How does a small helical protein cover a greasy patch that has charges of both signs around it? That is the problem posed by this site on an archaeal RelE/ParE family toxin from a type II toxin-antitoxin system. Burying hydrophobic side chains pays, but pulling water away from a neighboring charge is costly unless the binder offers a partner in return.

Every structure and outcome here is computed, and none is measured.

Target sequence: MYLGKEVRVLLKDEAKDSFLELKKRTDKESLSIVASIERVIDILKDNPQFGDPIAKKQIPSSLKTNDIQNLYRIALSNYWRMLYTIKGDQVEIFLFVLSIVDHKGYDKLFGYK

Starting minibinder, 67 residues: DEEEDDEADFERYLEFKMELLERFGPAAKDEFNEVLDDSKSFREAFRAYASRTDDPEIRRLVEEFLQ

Modelled complex:
Amino acid sequence: MYLGKEVRVLLKDEAKDSFLELKKRTDKESLSIVASIERVIDILKDNPQFGDPIAKKQIPSSLKTNDIQNLYRIALSNYWRMLYTIKGDQVEIFLFVLSIVDHKGYDKLFGYK
Amino acid sequence: DEEEDDEADFERYLEFKMELLERFGPAAKDEFNEVLDDSKSFREAFRAYASRTDDPEIRRLVEEFLQ
Repeated sequence: MYLGKEVRVLLKDEAKDSFLELKKRTDKESLSIVASIERVIDILKDNPQFGDPIAKKQIPSSLKTNDIQNLYRIALSNYWRMLYTIKGDQVEIFLFVLSIVDHKGYDKLFGYK
Repeated sequence: DEEEDDEADFERYLEFKMELLERFGPAAKDEFNEVLDDSKSFREAFRAYASRTDDPEIRRLVEEFLQ
């Protein structure tokens, strides 16, 4: 609960697929990343602003197809990143996880090449 | 052999970032995240941030997490 409102965390299509793929693996690195995702989600339910805001001008166009007004990033273990957006009304805060990527996927989203 | 404590470093990073945000506000947290983006490990980020900040209380906090 944050600012007297409940926080609901939802994984969007691509992020959900990434999370499920990681959960199917049994190697040490994938298990660590899954654990870090779960830990971060628990923190964000109490503090959605824990991540780092990305300026509106820098939001990748591929993510704008979700009609977002803000974007946050947060580090996971093993150099992975989780990208999310926050939407709210008078009763609830929705936190949509848009992407869960390694550093190569992160650079591709932001066009750093 | 190395990096087997990455989970411990990740947990220390989370605790540090939470305390930084709560005690010193979002600007301090954002400054640390800029350092983290330029770093290759959580420990490197802690060392770099300690040398960047002018606040002795933040410096003492970072030193606790560097151990």

In the starting model, the binder's first helix lays Phe10 against target Leu76, Tyr13 against target Ala75, and Leu14 and Met18 against target Ile43 and Phe50. Its second helix faces the target's charged Asp52, Arg73 and Arg81. Each candidate is made from the baseline, the best design so far, and compared with it.

## Candidate 1: A charge reversal

What does Asp6Lys do at the start of the binder's first helix?

Prediction: It scores below the baseline. Binder Asp6 only grazes target Ser77 and Asn78, yet with lysine the binder has no reliable placement. Those light contacts do not explain the loss, though a positive charge is generally less favorable at a helix's N-terminal end.

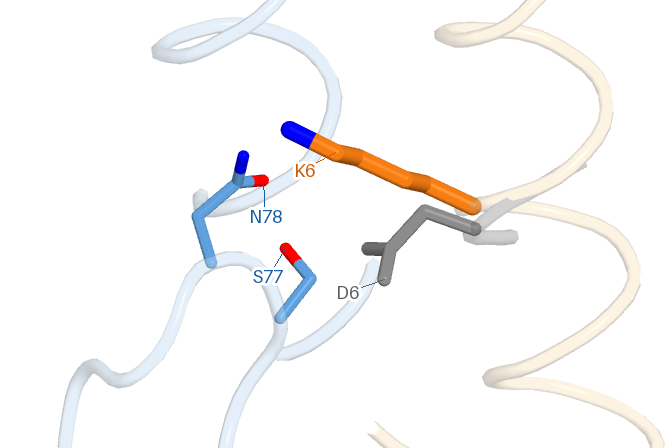
Asp6Lys beside target Ser77 and Asn78, with the old side chain gray, the new one orange and target residues blue. The close-ups each come from a single predicted structure, whose polar contacts are dashed; the discussion ignores those that don't recur across predictions.

## Candidate 2: Polar swaps

How does Glu4Asp/Glu7Gln/Glu11Asp/Lys17Glu fare?

Prediction: The set is expected to hurt, and its binding geometry is uncertain. In the baseline, binder Glu11 forms a salt bridge with target Arg39, as does binder Lys17 with target Asp52. The shorter Asp11 may struggle to reach, while Glu17 would set acid against acid. Neither effect is isolated.

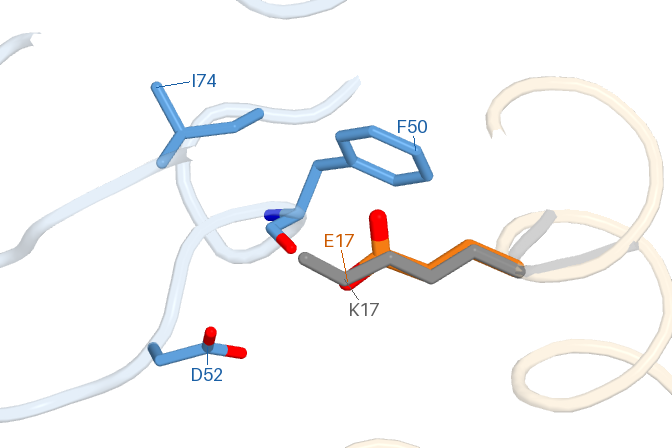
Lys17Glu laid onto the baseline pose, with target Phe50, Asp52 and Ile74.

## Candidate 3: Aromatic rings

What comes of Glu7Phe/Phe10Tyr/Lys17Val/Lys29Tyr?

Prediction: A loss, with no convincing model of the complex. Binder Phe10 rests on target Ser36, Leu76 and Ser77, where an added hydroxyl may fit poorly. Replacing both lysines also removes their salt bridges to target Asp52, so there are several plausible causes.

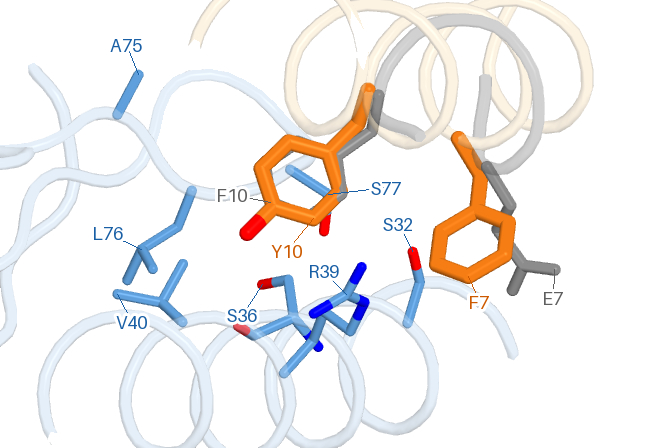
Phe10Tyr and Glu7Phe overlaid on the baseline pose, near target Ser32, Ser36, Leu76 and Ser77.

## Candidate 4: Amide side chains

Does Leu14Gln/Leu21Gln/Asp37Asn help or hurt?

Prediction: It is expected to reduce affinity, and no clear binding mode emerges. Glutamine at binder position 14 would press a polar group against target Ile43 and Phe50, which probably suit leucine better. Binder Leu21 is peripheral, but neutralizing Asp37 forfeits its ionic pairing with target Arg73 and Arg81.

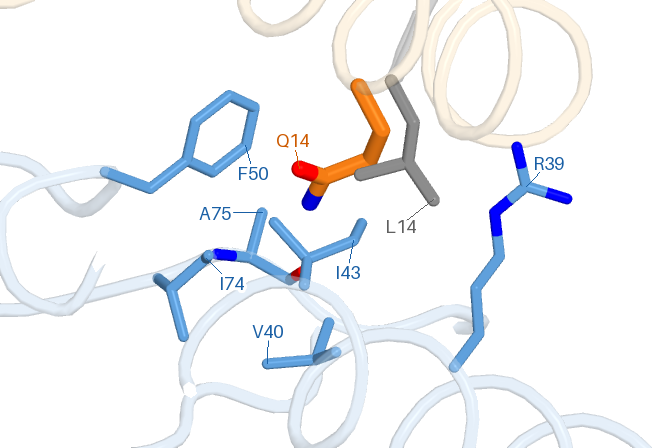
Leu14Gln among target residues including Val40, Ile43 and Phe50.

## Candidate 5: Moving a charge

Where does Asp6Thr/Glu11Leu/Leu14Glu/Asp37Pro land?

Prediction: Below the baseline, without a dependable pose. The binder gives up Glu11's pairing with target Arg39 and puts an acid where Leu14 covers target Ile43 and Phe50. Pro37 cannot pair with the target's arginines and may distort the binder's second helix. Any of these could contribute.

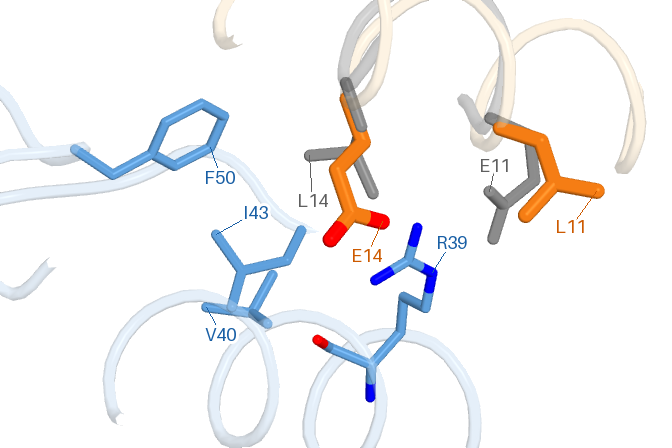
Leu14Glu and Glu11Leu on the baseline pose, with target Arg39, Val40, Ile43 and Phe50.

## Candidate 6: Isoleucine in the second helix

What is the effect of Lys29Ile?

Prediction: A gain, and this becomes the baseline. Binder Lys29 hydrogen-bonds to the backbone of target Gly51 and pairs with Asp52, whereas Ile29 makes no consistent contact. Elsewhere, hydrogen bonds appear from binder Asp6 to target Asn78 and from binder Asp37 to target Tyr106. Releasing the lysine may let the whole binder settle more favorably.

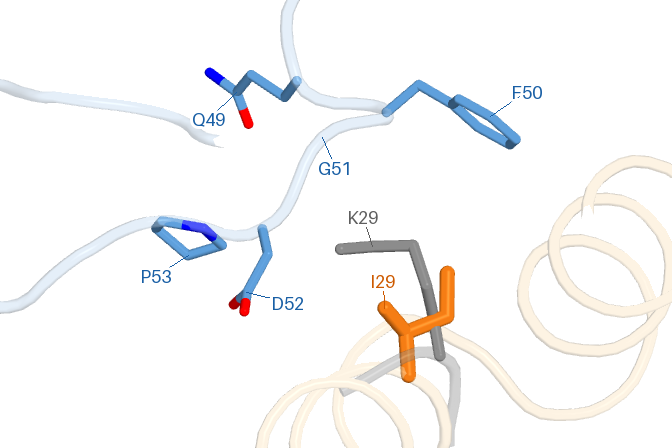
Lys29Ile beside the target stretch from Gln49 to Pro53.

## Candidate 7: Changes across three helices

How does Glu7Arg/Lys17His/Val35Ala/Glu64Arg compare?

Prediction: It scores far below the baseline, and its placement is unresolved. Binder Val35 and Glu64 have no lasting target contacts, and Glu7 only brushes the surface. Suspicion falls on replacing binder Lys17, which lies against target Phe50 and hydrogen-bonds to its backbone.

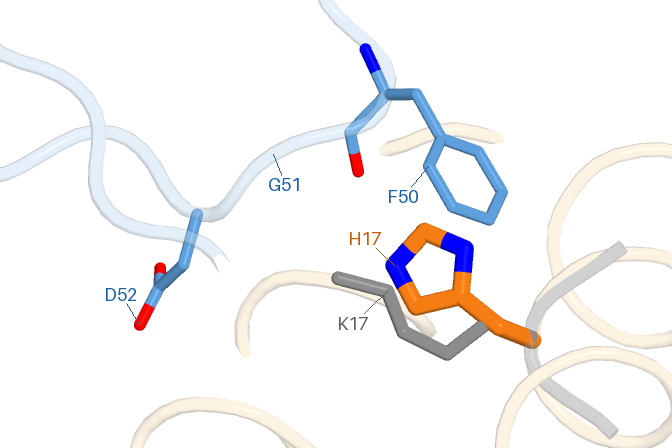
Lys17His from this combination, overlaid on the baseline pose with target Phe50, Gly51 and Asp52.

## Candidate 8: One histidine

What does Lys17His do alone?

Prediction: A large loss, again without a trustworthy pose. This mutation is enough to account for the previous result. In this background, a shorter, mostly neutral histidine may be unable to stand in for lysine beside target Phe50 and the acidic Asp52.

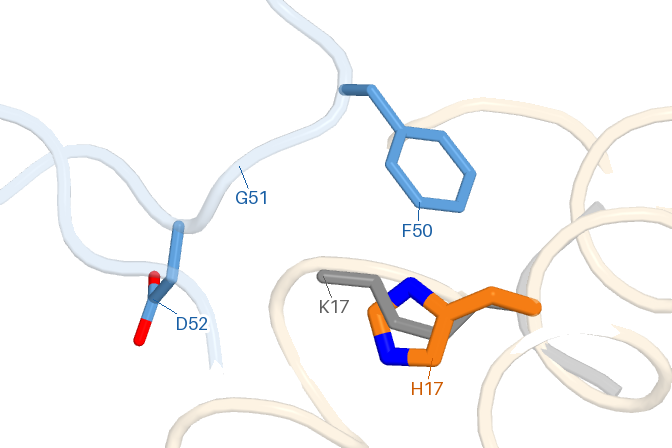
Lys17His alone on the baseline pose, with target Phe50, Gly51 and Asp52.

## Candidate 9: New shapes on two helices

What happens with Asp6Pro/Glu7Asp/Lys17Gln/Asn33Phe?

Prediction: Affinity is expected to fall sharply. Binder Asp6, Lys17 and Asn33 hydrogen-bond to target Asn78, the Phe50 backbone and Asp52, respectively. Proline and phenylalanine side chains cannot make such bonds, and glutamine lacks lysine's charge. The new complex is too uncertain to show which change matters most.

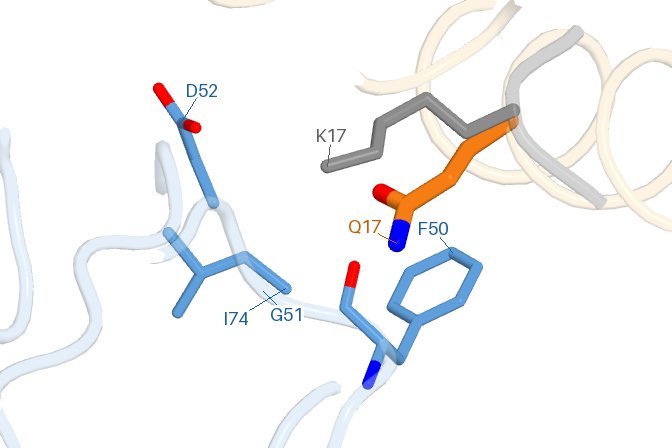
Lys17Gln superimposed on the baseline pose, near target Phe50, Gly51, Asp52 and Ile74.

## Candidate 10: Two conservative swaps

Does Tyr13Phe/Leu36Met change the picture?

Prediction: The pair is expected to help, and both mutations carry forward. Binder residue 13 still rests on target Ala75, and residue 36 keeps its packing and backbone hydrogen bond with target Tyr79. Binder Leu21 now meets target Phe50, while binder Asp37 loses its bond to target Tyr106. Flexible methionine may ease the fit, but the contacts offer no clear explanation.

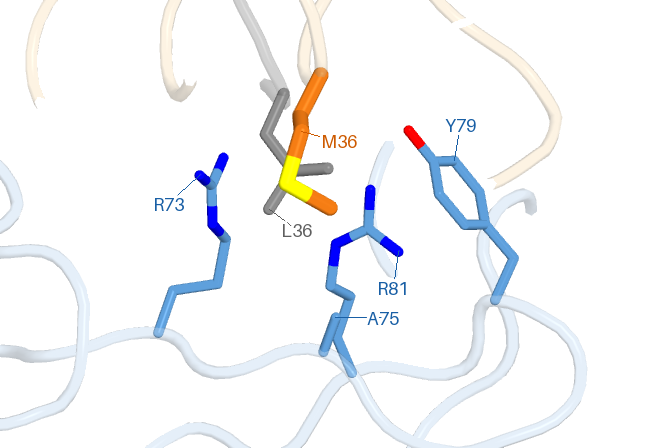
Leu36Met with target Arg73, Ala75, Tyr79 and Arg81.

## Candidate 11: Replacing two lysines

How does the design respond to Lys17Glu/Lys40Ile?

Prediction: With a large loss and no well-defined complex. Binder Lys40, in a loop, only skims target Tyr79 and His103. Binder Lys17 engages target Phe50 and forms a salt bridge with Asp52, so repulsion from Glu17 is the likelier cause, consistent with candidate 2.

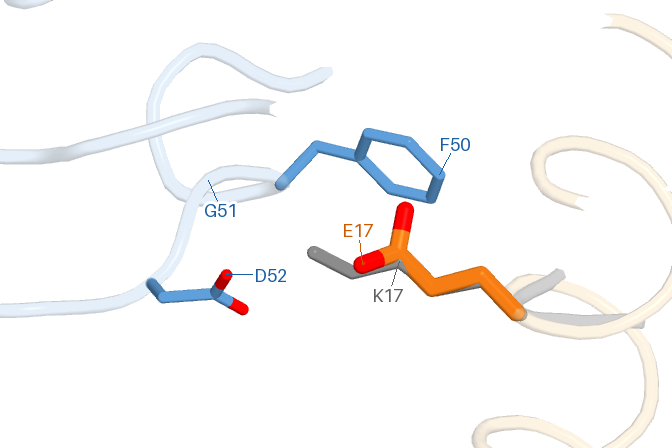
Lys17Glu placed on the baseline pose beside target Phe50, Gly51 and Asp52.

## Candidate 12: Redistributing bulk

What about Phe10Ser/Glu11Trp/Ile29Leu/Ser41Tyr?

Prediction: It is expected to hurt badly, and the binder cannot be placed with confidence. Binder Phe10 now nestles among target Ser36, Arg39, Val40, Leu76 and Ser77, a space serine would leave largely empty. Trp11 also gives up the salt bridge to target Arg39. Binder positions 29 and 41 touch only lightly but cannot be ruled out.

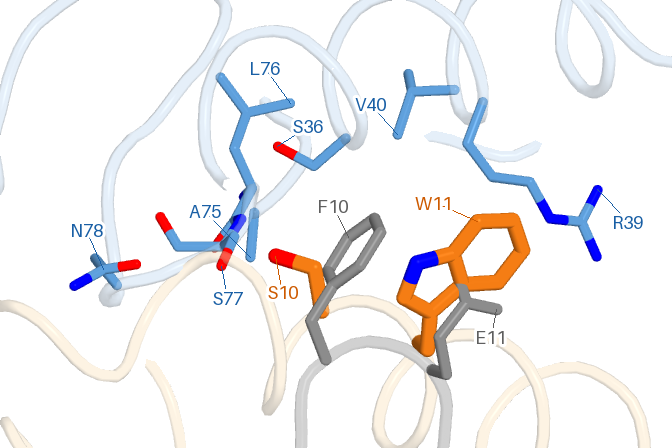
Phe10Ser and Glu11Trp on the baseline pose, near target Ser36, Arg39, Val40 and Leu76.

## Candidate 13: Two loop positions

Do the loop mutations Glu4Asp/Ser41Trp matter?

Prediction: They score far below the baseline, leaving the pose in doubt. Binder Glu4 just reaches target Lys28, and binder Ser41 grazes target Tyr79, contacts too faint to explain the drop. This candidate and the previous one both put a large aromatic at position 41, so crowding is possible.

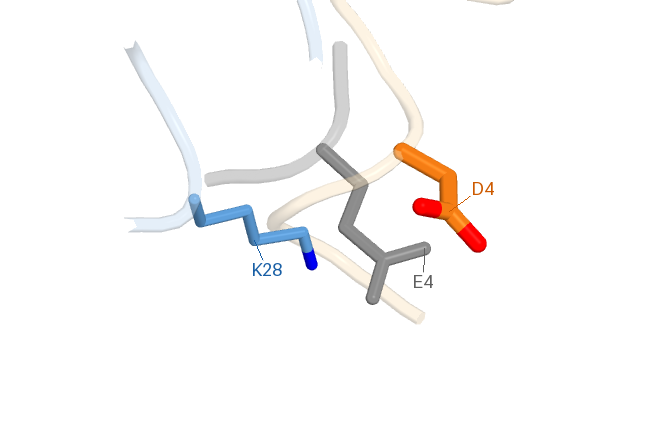
Glu4Asp near target Lys28.

## Candidate 14: A hydroxyl revisited

What does the reversion Phe13Tyr do?

Prediction: It scores above the baseline and is kept. Either ring lies on target Ala75, so the contacts do not reveal why the hydroxyl is favored. The result does suggest that Leu36Met drives the predicted gain in candidate 10.

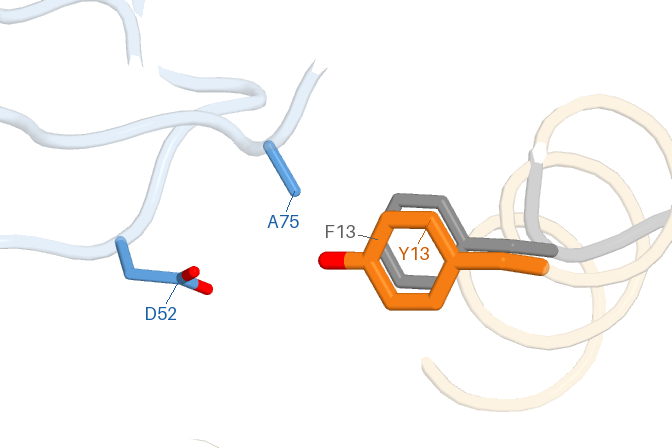
Phe13Tyr with target Asp52 and Ala75.

## Candidate 15: Three histidines

How does Lys17His/Asp30His/Asn33His fare?

Prediction: The trio is expected to enhance affinity and joins the baseline. Binder His17 gives up the salt bridge to target Asp52, but keeps the packing and backbone hydrogen bond with target Phe50 and adds contact with Ile74. Binder His30 hydrogen-bonds to target Asp52, where Asp30 has no stable contact. Binder His33 loses asparagine's hydrogen bond but lies against target Asp52 and Arg73.

Farther off, binder Glu7 gains a hydrogen bond to target Ser32 and binder Tyr13 reaches target Ile74, while binder Phe42 leaves target Leu76.

Lys17His alone is a large predicted loss in candidate 8, so context matters. Perhaps His30 takes over as the partner for target Asp52, making lysine dispensable. The baseline has also acquired Met36 since then, and no single mutation can be credited.

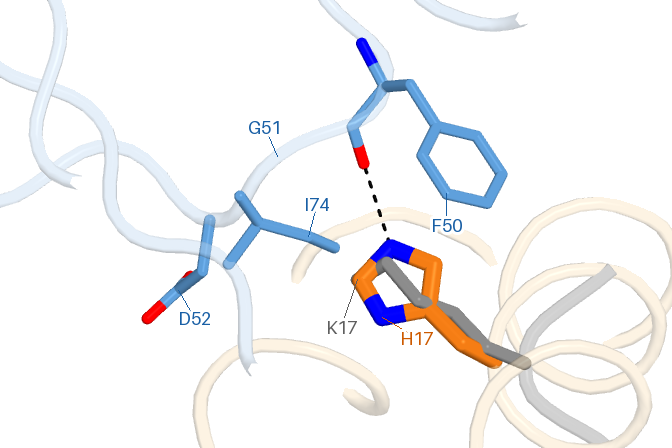
Lys17His with target Phe50, Gly51, Asp52 and Ile74.

## Candidate 16: Prolines and small polar residues

What follows from Glu2Pro/Asp6Pro/Lys40Ser/Ser41Asn?

Prediction: A gain, and all four are retained. Binder Pro6 still touches target Asn78 but loses aspartate's hydrogen bond. Hydrogen bonds also disappear between the backbone of binder residue 41 and target Tyr79, and between binder Glu7 and target Ser32. Binder Pro2 and Ser40 make little or no contact. The contacts therefore do not explain the gain, although proline often suits a helix's first turn and may stiffen this end of the binder.

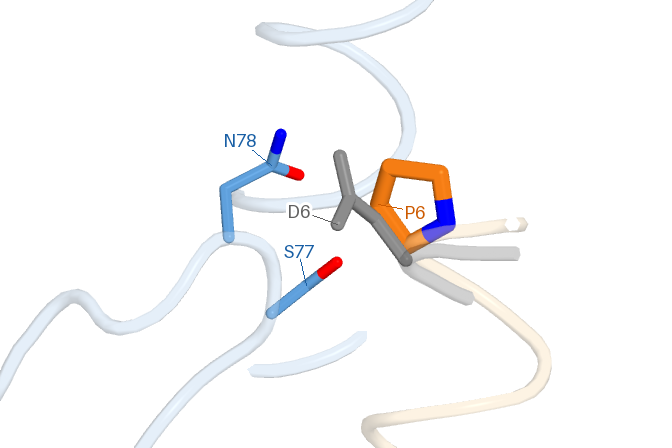
Asp6Pro beside target Ser77 and Asn78.

## What this target wants

Candidate 16 is the best design overall and scores far above the start in these predictions. It carries Glu2Pro/Asp6Pro/Lys17His/Lys29Ile/Asp30His/Asn33His/Leu36Met/Lys40Ser/Ser41Asn, and its interface is modelled with confidence.

Final sequence: DPEEDPEADFERYLEFHMELLERFGPAAIHEFHEVMDDSSNFREAFRAYASRTDDPEIRRLVEEFLQ

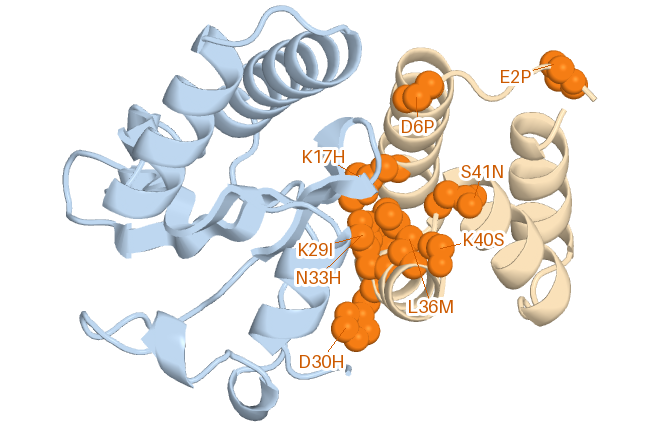
The final complex, with the target pale blue, the binder pale orange and side chains that differ from the start as orange spheres.

The predictions favor a hydrophobic stripe on the binder's first helix: Phe10 against target Val40 and Leu76, Leu14 and Met18 over target Ile43 and Phe50, and Leu21 on that same Phe50. At binder position 13, beside target Ile74 and Ala75, tyrosine is preferred to phenylalanine. On the second helix, Met36 appears to suit target Tyr79.

Around this core, the favored design pairs binder Glu11 with target Arg39, and binder Glu34 and Asp37 with target Arg73. Asp37 also hydrogen-bonds to target Tyr106 and Tyr112. Near target Phe50 and Asp52, the predictions prefer isoleucine to lysine at binder position 29, and histidines at 17, 30 and 33 as a set. Without that set, every candidate replacing binder Lys17 scores lower.

The predictions argue against lysine at binder position 6 and a lone histidine at 17. More tentatively, because these changes come only in combinations, they discourage an acid at 17, polar residues at 14, a small side chain at 10, bulky aromatics at 41, and removal of the acids at 11 and 37.